The starting design was a 78-residue minibinder that laid two helices across the strands and adjoining loops of its target, a Gnk2-homologous domain-containing protein from Lamiales. None of these binders was made or tested; structures and binding effects alike were computed.

Target sequence: MKMDLLRKPNLQNLVILSSILLLSLCNTATSKPNTAVKLVQCNSGTYTAGDPFTISLTYVLAELENATPSRQGYDFHNISPYPNAFAYGHAACNQTLTSADCAACLASAKTALLGACDGRIGARSVLYDCTIRYEQYPFDD

Starting binder: GLSEETIRLIKLEIIAAEQQAKRIAAVKKWLRKKIKKNSKKGSKDAKEEVAYFKAKLKQVKGQEKANALKIKILKALL

The predicted pose of the binder on its target:
Amino acid sequence: MKMDLLRKPNLQNLVILSSILLLSLCNTATSKPNTAVKLVQCNSGTYTAGDPFTISLTYVLAELENATPSRQGYDFHNISPYPNAFAYGHAACNQTLTSADCAACLASAKTALLGACDGRIGARSVLYDCTIRYEQYPFDD
Amino acid sequence: GLSEETIRLIKLEIIAAEQQAKRIAAVKKWLRKKIKKNSKKGSKDAKEEVAYFKAKLKQVKGQEKANALKIKILKALL
Repeated sequence: MKMDLLRKPNLQNLVILSSILLLSLCNTATSKPNTAVKLVQCNSGTYTAGDPFTISLTYVLAELENATPSRQGYDFHNISPYPNAFAYGHAACNQTLTSADCAACLASAKTALLGACDGRIGARSVLYDCTIRYEQYPFDD
Repeated sequence: GLSEETIRLIKLEIIAAEQQAKRIAAVKKWLRKKIKKNSKKGSKDAKEEVAYFKAKLKQVKGQEKANALKIKILKALL
């Protein structure tokens, strides 16, 4: 076995491997949205699984998550199309985020919202870098 | 004539449709407000939002007409 070959190129290999490791650590430390939850508020009113609001809410939250990151200002108000139970929504991201980071933040905001406010007729989730809200009534915030 | 149960069901359906008419009216007002507000802006995002809300307004006006016809028909059965 050629131990001397490993010793001499080992210093250069260690520098290269350390550089690759540092680049890998830099890649794993890439910018992420701050998804720490500041506030979640739930309306005291509830709806049940058979309520037509269920489909309307699903529509609103999906559209907020999917469309808001493609808006130049990361700020989007929407409404469900079903007149038997309208749902109204609003999502916004910190404008310094990339589109991908806005999408990731809104996914986290939706998860926090539904985790804390499952079955509520209205809710608002405020994270450091984004917010998401829905109600059964028209609102401006 | 119609049975008492059938009359009761028709009246309940009229009440639901009248409540739906109120929801539709509120949505139309909100959509018009959003269209007006965004039409004063010049950005690409504001123009896209105007198009979005105009499409929703057209949809809701169609729903309004269908719901109004439903109410008229149901009341004529009584």

On the binder's first helix, Gln20, Arg23 and Ile24 gathered around the target's loop residue Pro83. Val27 and Trp30 covered a largely hydrophobic target patch of Ile79, Phe86, Tyr88 and Pro138, while Lys33 and Lys34 paired with target Asp140. The second helix set Asp45 and Glu48 beside target Arg71, and its Tyr52 and Lys56 hydrogen-bonded to target Glu63 and Tyr59, respectively. Each variant was made from the best design so far, the parent, and compared with it.

Taken as a pair, Q20I+R23N appeared to favor predicted binding strongly. On the first helix, Gln20 had rested against target Pro83, and Ile20 reached Asn84 as well. Asn23 gave up the arginine's contact with target Asn84 but kept its hydrogen bond to the Pro83 backbone and its contact with Phe86. A compact hydrophobe and a short amide may fit this loop better than two flexible chains, though neither edit was isolated. This variant became the parent.

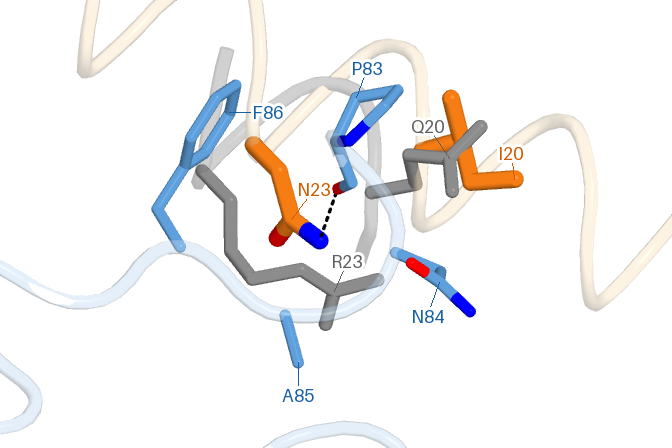
Q20I+R23N beside target Pro83, Asn84 and Phe86, with old side chains in gray, new ones in orange and target residues in blue. In every panel, a dashed line is a polar contact in that particular model; only those that persist from model to model count as bonds in the text.

The Q59M+V60R edits severely compromised predicted affinity. On the binder's second helix, position 59 only grazed target Pro81 with either side chain. Arg60 kept the valine's contact with target Phe86 and added a hydrogen bond to the Pro81 backbone. Holding a charge against this nonpolar surface may have cost more than the bond returned, although the methionine could share the blame.

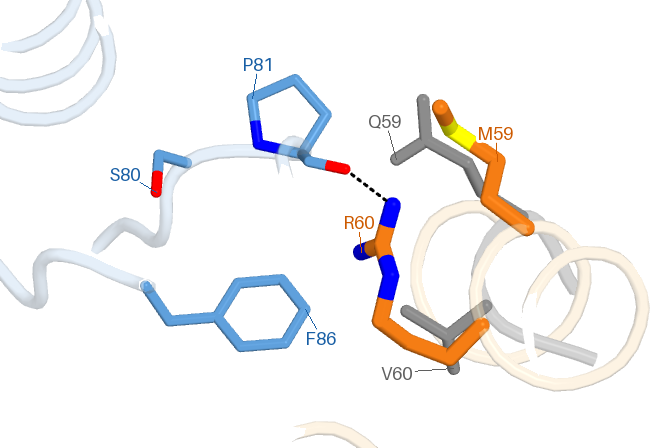
Q59M+V60R near target Ser80, Pro81 and Phe86.

As I read the prediction, N23H+Q59E was a loss for binding. His23 still lay against target Phe86 but lacked the asparagine's hydrogen bond to the Pro83 backbone, while the binder's Glu59 remained at the fringe of target Pro81. I suspect the missing bond, but the pair leaves that open.

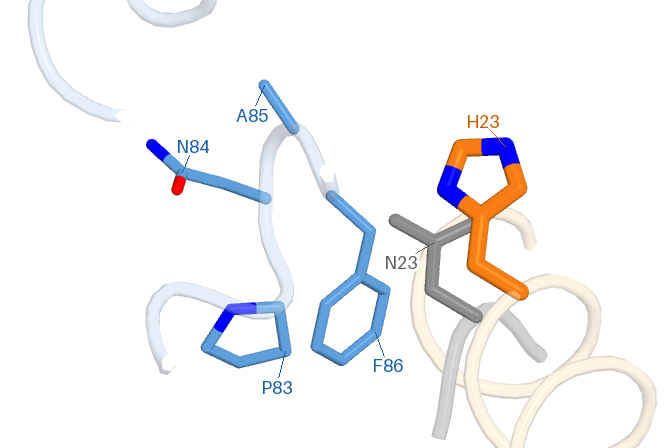
N23H at the target loop from Pro83 to Phe86.

For V27R+E49N, the predicted outcome was a large gain of affinity. Val27 had touched target Ile79 and Phe86; Arg27 kept both and hydrogen-bonded to Tyr88 and the backbones of Ser80 and Ala87. On the second helix, Glu49 had bonded to target His77 but sat close to the negative Asp75. Neutral Asn49 removed that likely repulsion and bonded to target Arg71 instead. Either edit could account for the gain, and both were carried forward.

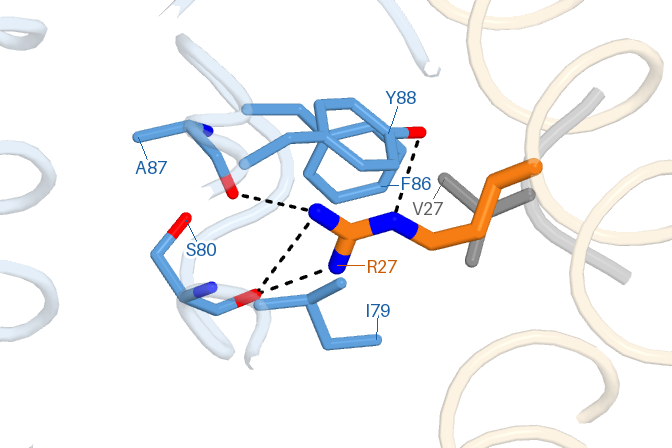
V27R among target Ile79, Ser80, Phe86, Ala87 and Tyr88.

Taken on its own, R27A appeared to favor binding in the model. Alanine surrendered all of the arginine's hydrogen bonds and touched only target Phe86. In exchange, the binder's Ile20 returned to target Pro83 and Asn84, and Asn23 recovered its bond to the Pro83 backbone, all contacts that had lapsed in the previous step. I infer that a small side chain let the helix settle against the loop, and that the earlier gain may have owed much to E49N. The Ala27 variant became the parent.

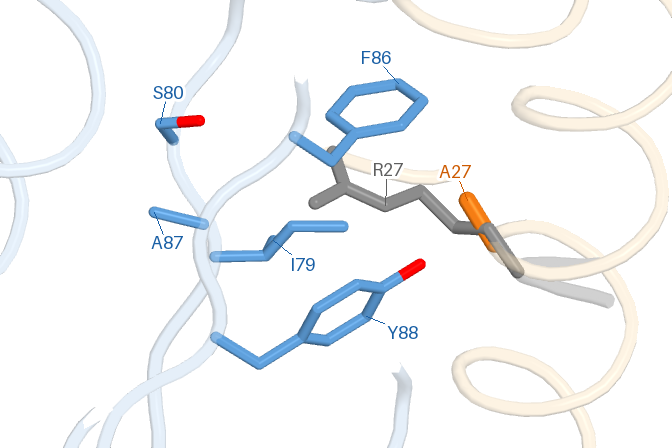
R27A facing target Ile79, Phe86 and Tyr88.

The E48R+K56R edits left predicted affinity about where it was, so the parent stayed. Arg48 exchanged the glutamate's salt bridge with target Arg71 for hydrogen bonds to Ser70, bringing two positive charges together. Arg56 retained the lysine's bonds to target Tyr59 and the Ile79 backbone, and added a salt bridge to Glu63 and contact with Pro81. The added contacts brought no evident net benefit.

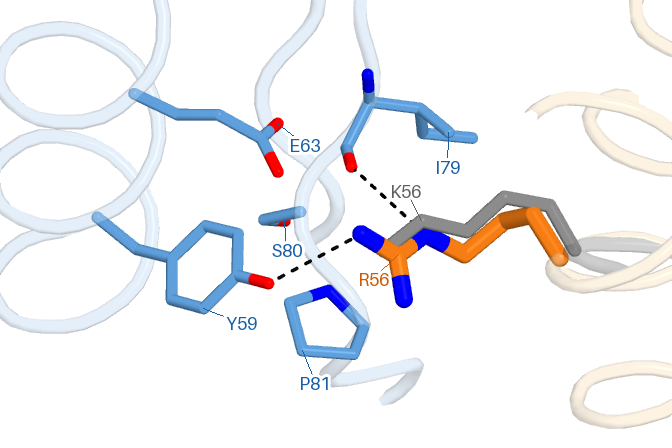
K56R with target Tyr59, Glu63, Ile79 and Pro81.

To my eye, W30E+Y52D was a heavy loss for predicted binding. Trp30 had spanned target His77, Asn78, Ile79, Tyr88 and Pro138 and bonded to the Phe139 backbone. Glu30 held only Tyr88 and Pro138, and its charge came close to target Asp140. Asp52 lost the tyrosine's bond to target Glu63 and most of its packing along Phe76 and Asn78. Short acids probably suit these sites poorly, since each combines nonpolar surface with an acid of its own, but I cannot divide the loss between the edits.

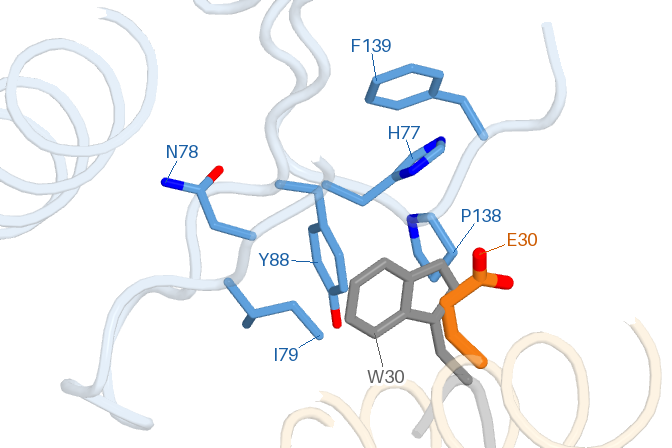
W30E against target His77, Ile79, Tyr88, Pro138 and Phe139.

For A26F+K44I, the prediction was essentially no change in affinity. Ala26, on the first helix, had scarcely reached target Tyr88 and Pro138, and the phenylalanine ring settled onto Pro138. On the second helix, position 44 merely brushed target Gln72 before and after. The new ring contact was perhaps too peripheral to matter, and neither edit was kept.

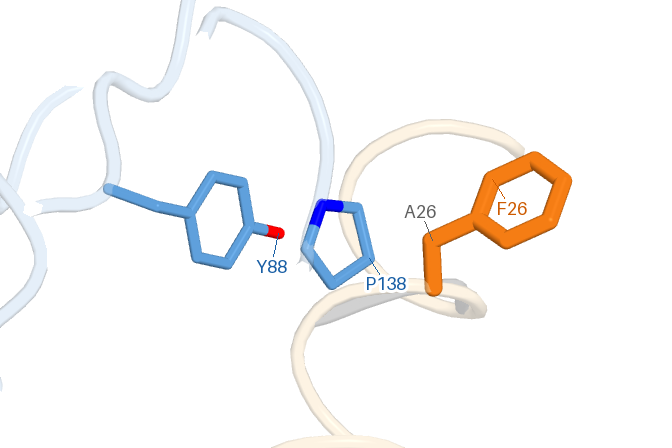
A26F beside target Tyr88 and Pro138.

By itself, K44H appeared binding-neutral in the model. The histidine made fuller contact with target Gln72 than the lysine had, but resting against a polar loop side chain probably offers little without a hydrogen bond. The parent kept Lys44.

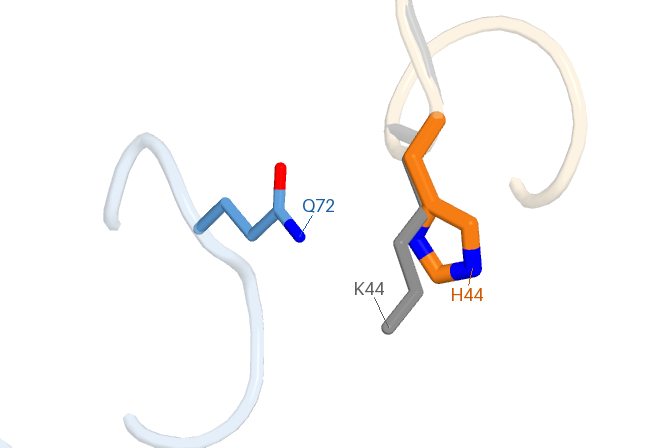
K44H next to target Gln72.

The I20L edit spared predicted affinity without improving it. Leucine covered target Pro83 and Asn84 just as isoleucine had, suggesting that this loop is indifferent to where the side chain branches. Ile20 stayed.

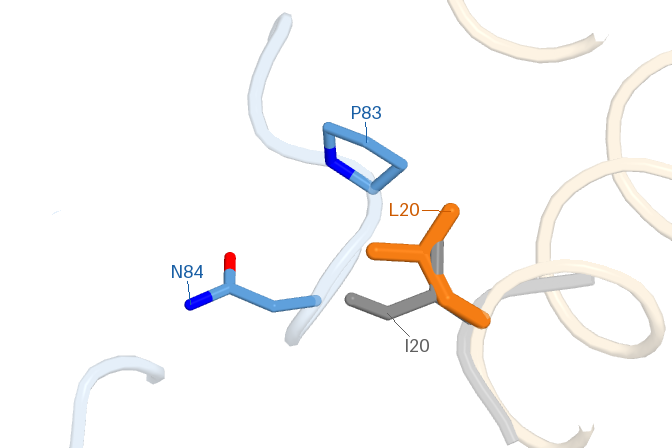
I20L against target Pro83 and Asn84.

The way I saw it, A26M was a non-event for predicted binding. Methionine closed the gap that alanine left to target Pro138, much as phenylalanine had. With both a ring and a flexible chain making that contact to no effect, there seemed little to gain by filling this space.

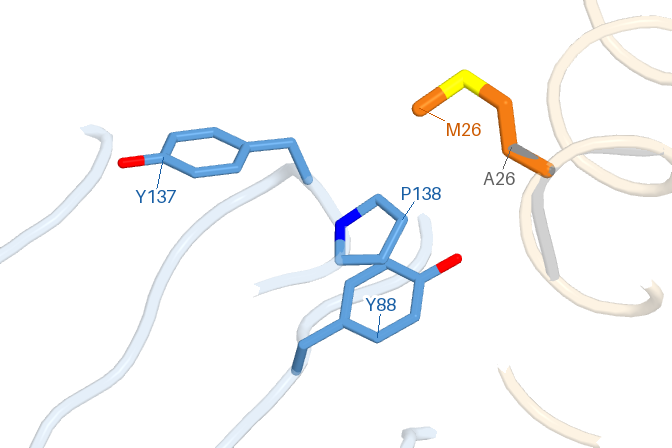
A26M near target Tyr88, Tyr137 and Pro138.

For L31R, the computed outcome was a loss of affinity. Leu31, on the first helix, had made only glancing contact with target Ile79, whereas arginine lay against it. The added contact does not itself explain the loss; a longer, more polar side chain may be awkward to accommodate beside this hydrophobic strand residue.

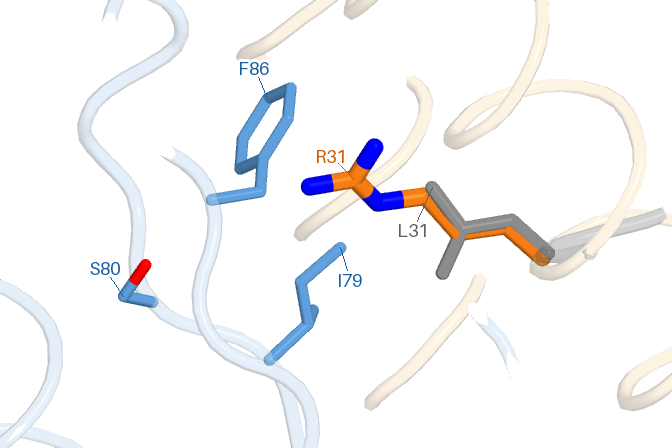
L31R beside target Ile79, Ser80 and Phe86.

Taken together, N23F+L31Y appeared to disfavor predicted binding strongly. Phe23 touched target Asn84 and Phe86 but could not replace the asparagine's hydrogen bonds to the Pro83 and Asn84 backbones. Tyr31 pressed more closely on target Ile79 than leucine had, and the binder's Lys56 lost its bond to target Tyr59. Both edits echoed earlier unfavorable variants, with a ring at 23 and added bulk at 31, so both may have contributed.

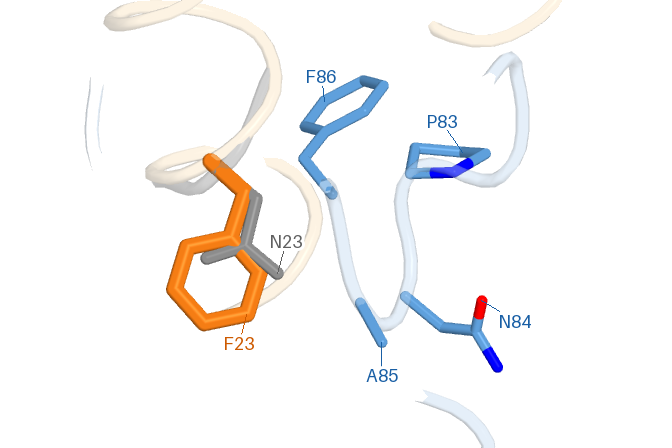
N23F alongside target Pro83, Asn84 and Phe86.

The K37N+V60M edits made little difference to modelled affinity and were not kept. Position 37, on the first helix, had no lasting contact with the target in either form. Met60 preserved the valine's contact with target Phe86 and extended to Ile79. There was evidently room for a longer nonpolar chain, which suggests that any trouble with Arg60 came from its charged end more than its length.

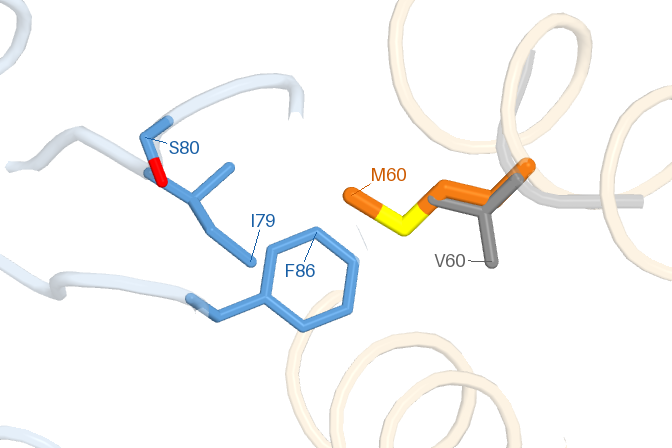
V60M near target Ile79, Ser80 and Phe86.

On my reading, E5R+Y52K neither helped nor hurt predicted binding appreciably. The binder's position 5 stayed clear of the interface. Lys52 lost the tyrosine's bond to target Glu63 and approached the positive Arg71, yet still lay along Phe76 and found a bond to the His77 backbone. Elsewhere, the binder's Lys56 lost its hydrogen bonds while Asp45 gained a salt bridge to target Arg71. These exchanges may have balanced, so a ring at 52 seemed dispensable, though the parent retained it.

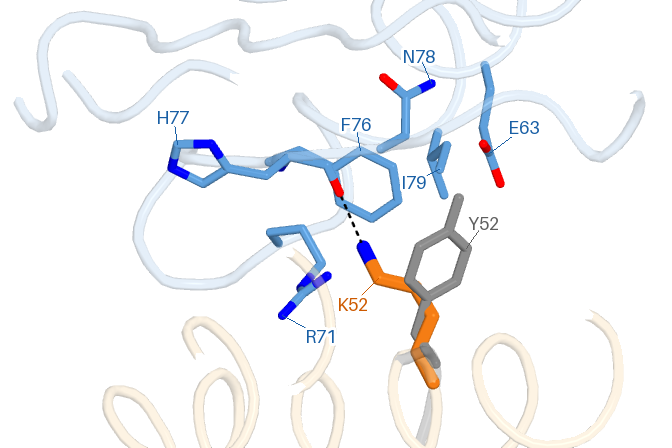
Y52K among target Glu63, Arg71, Phe76, His77 and Asn78.

For I20S+E48K, predicted affinity came out about unchanged. Ser20 largely withdrew from target Pro83 and Asn84, and Lys48 touched target Arg71 without the glutamate's salt bridge. Neither lost interaction therefore looked essential, which hints that R23N mattered more than Q20I in the first variant. The parent stood.

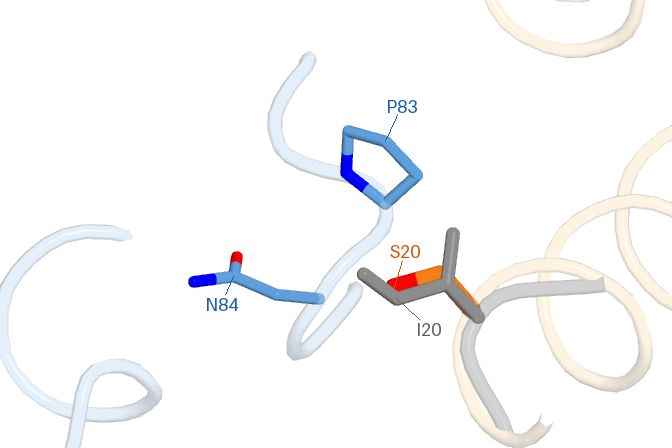
I20S beside target Pro83 and Asn84.

On its own, I24W appeared to disfavor binding in the model. Tryptophan kept the isoleucine's contact with target Pro83 and added Phe86, but the binder's Ile20 came away from target Asn84. The large ring may have disturbed how the first helix sat against the loop, much as I suspected for Arg27.

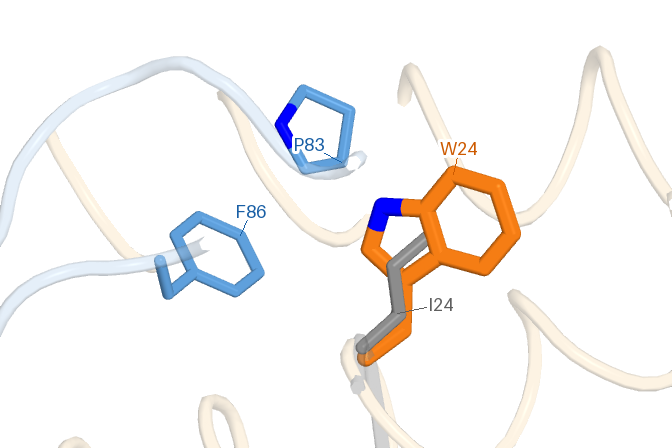
I24W against target Pro83 and Phe86.

The W30H+D45Q edits left computed affinity roughly intact and were not carried forward. His30 held target Tyr88 and Pro138 but lost the tryptophan's other contacts. Gln45 stayed against target Gln72 without the aspartate's backbone bonds, while the binder's Lys44 and Glu48 gained contacts there, perhaps compensating. His30 touched the same residues as Glu30 had, so that earlier loss more likely reflected the negative charge, the accompanying Y52D, or both, than the smaller footprint at 30.

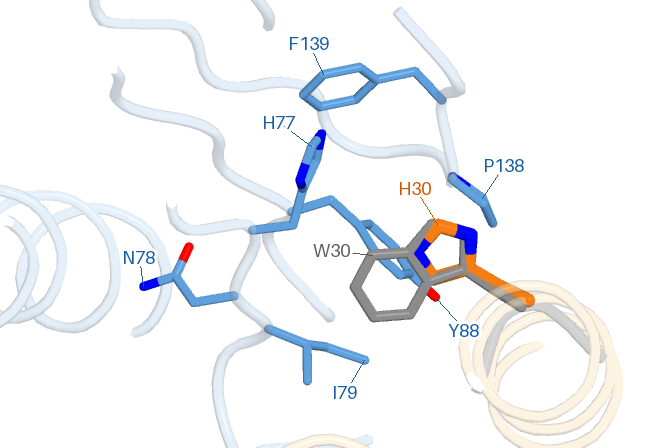
W30H with target His77, Ile79, Tyr88, Pro138 and Phe139.

As I saw it, E48R was a non-event for modelled binding. Arg48 again replaced the salt bridge to target Arg71 with hydrogen bonds to the side chain and backbone of Ser70, despite the neighboring positive charge. Together with the lysine variant, this suggested that charge at the binder's position 48 matters little, perhaps because water screens it.

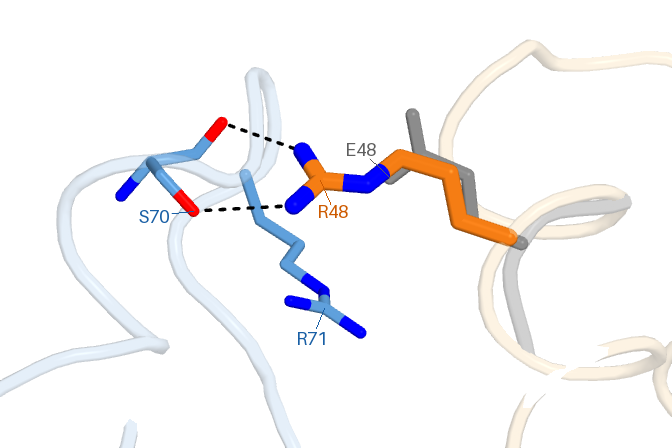
E48R beside target Ser70 and Arg71.

The best design overall was the parent established by R27A, carrying Q20I+R23N+V27A+E49N relative to the start. It was predicted to bind far better than the starting design, and its interface was modelled with confidence.

Final binder: GLSEETIRLIKLEIIAAEQIAKNIAAAKKWLRKKIKKNSKKGSKDAKENVAYFKAKLKQVKGQEKANALKIKILKALL

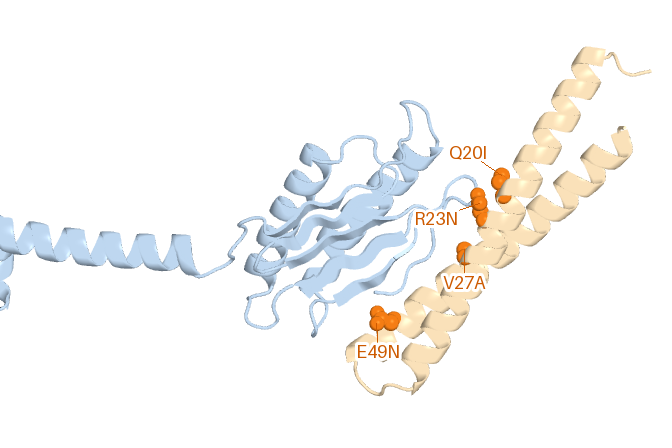
The whole final complex, with the target in pale blue, the binder in pale orange and side chains that differ from the start as orange spheres.

On the binder's first helix, the predictions favored a close fit to the target loop from Pro83 to Phe86: a short amide at 23 to bond with the backbone, a moderate hydrophobe at 24, and alanine over arginine at 27. Trp30 made the broadest contact, with Lys33 and Lys34 beside target Asp140. On the second helix they favored a neutral amide at 49, near target Arg71 and Asp75, and a nonpolar side chain at 60, with Tyr52 and Lys56 supplying packing and hydrogen bonds. Histidine at 30, lysine at 52 and arginine at 56 were tolerated in paired edits, and binder positions 20, 26, 44 and 48 were permissive.

The predictions argued against tryptophan at 24 and arginine at 31 and, less certainly because the edits came in pairs, against rings at 23, tyrosine at 31, acids at 30 and 52, and arginine at 60. Overall they favored side chains that let the helices sit close and kept acids away from the target's own, while extra contact from a larger side chain was seldom enough to help.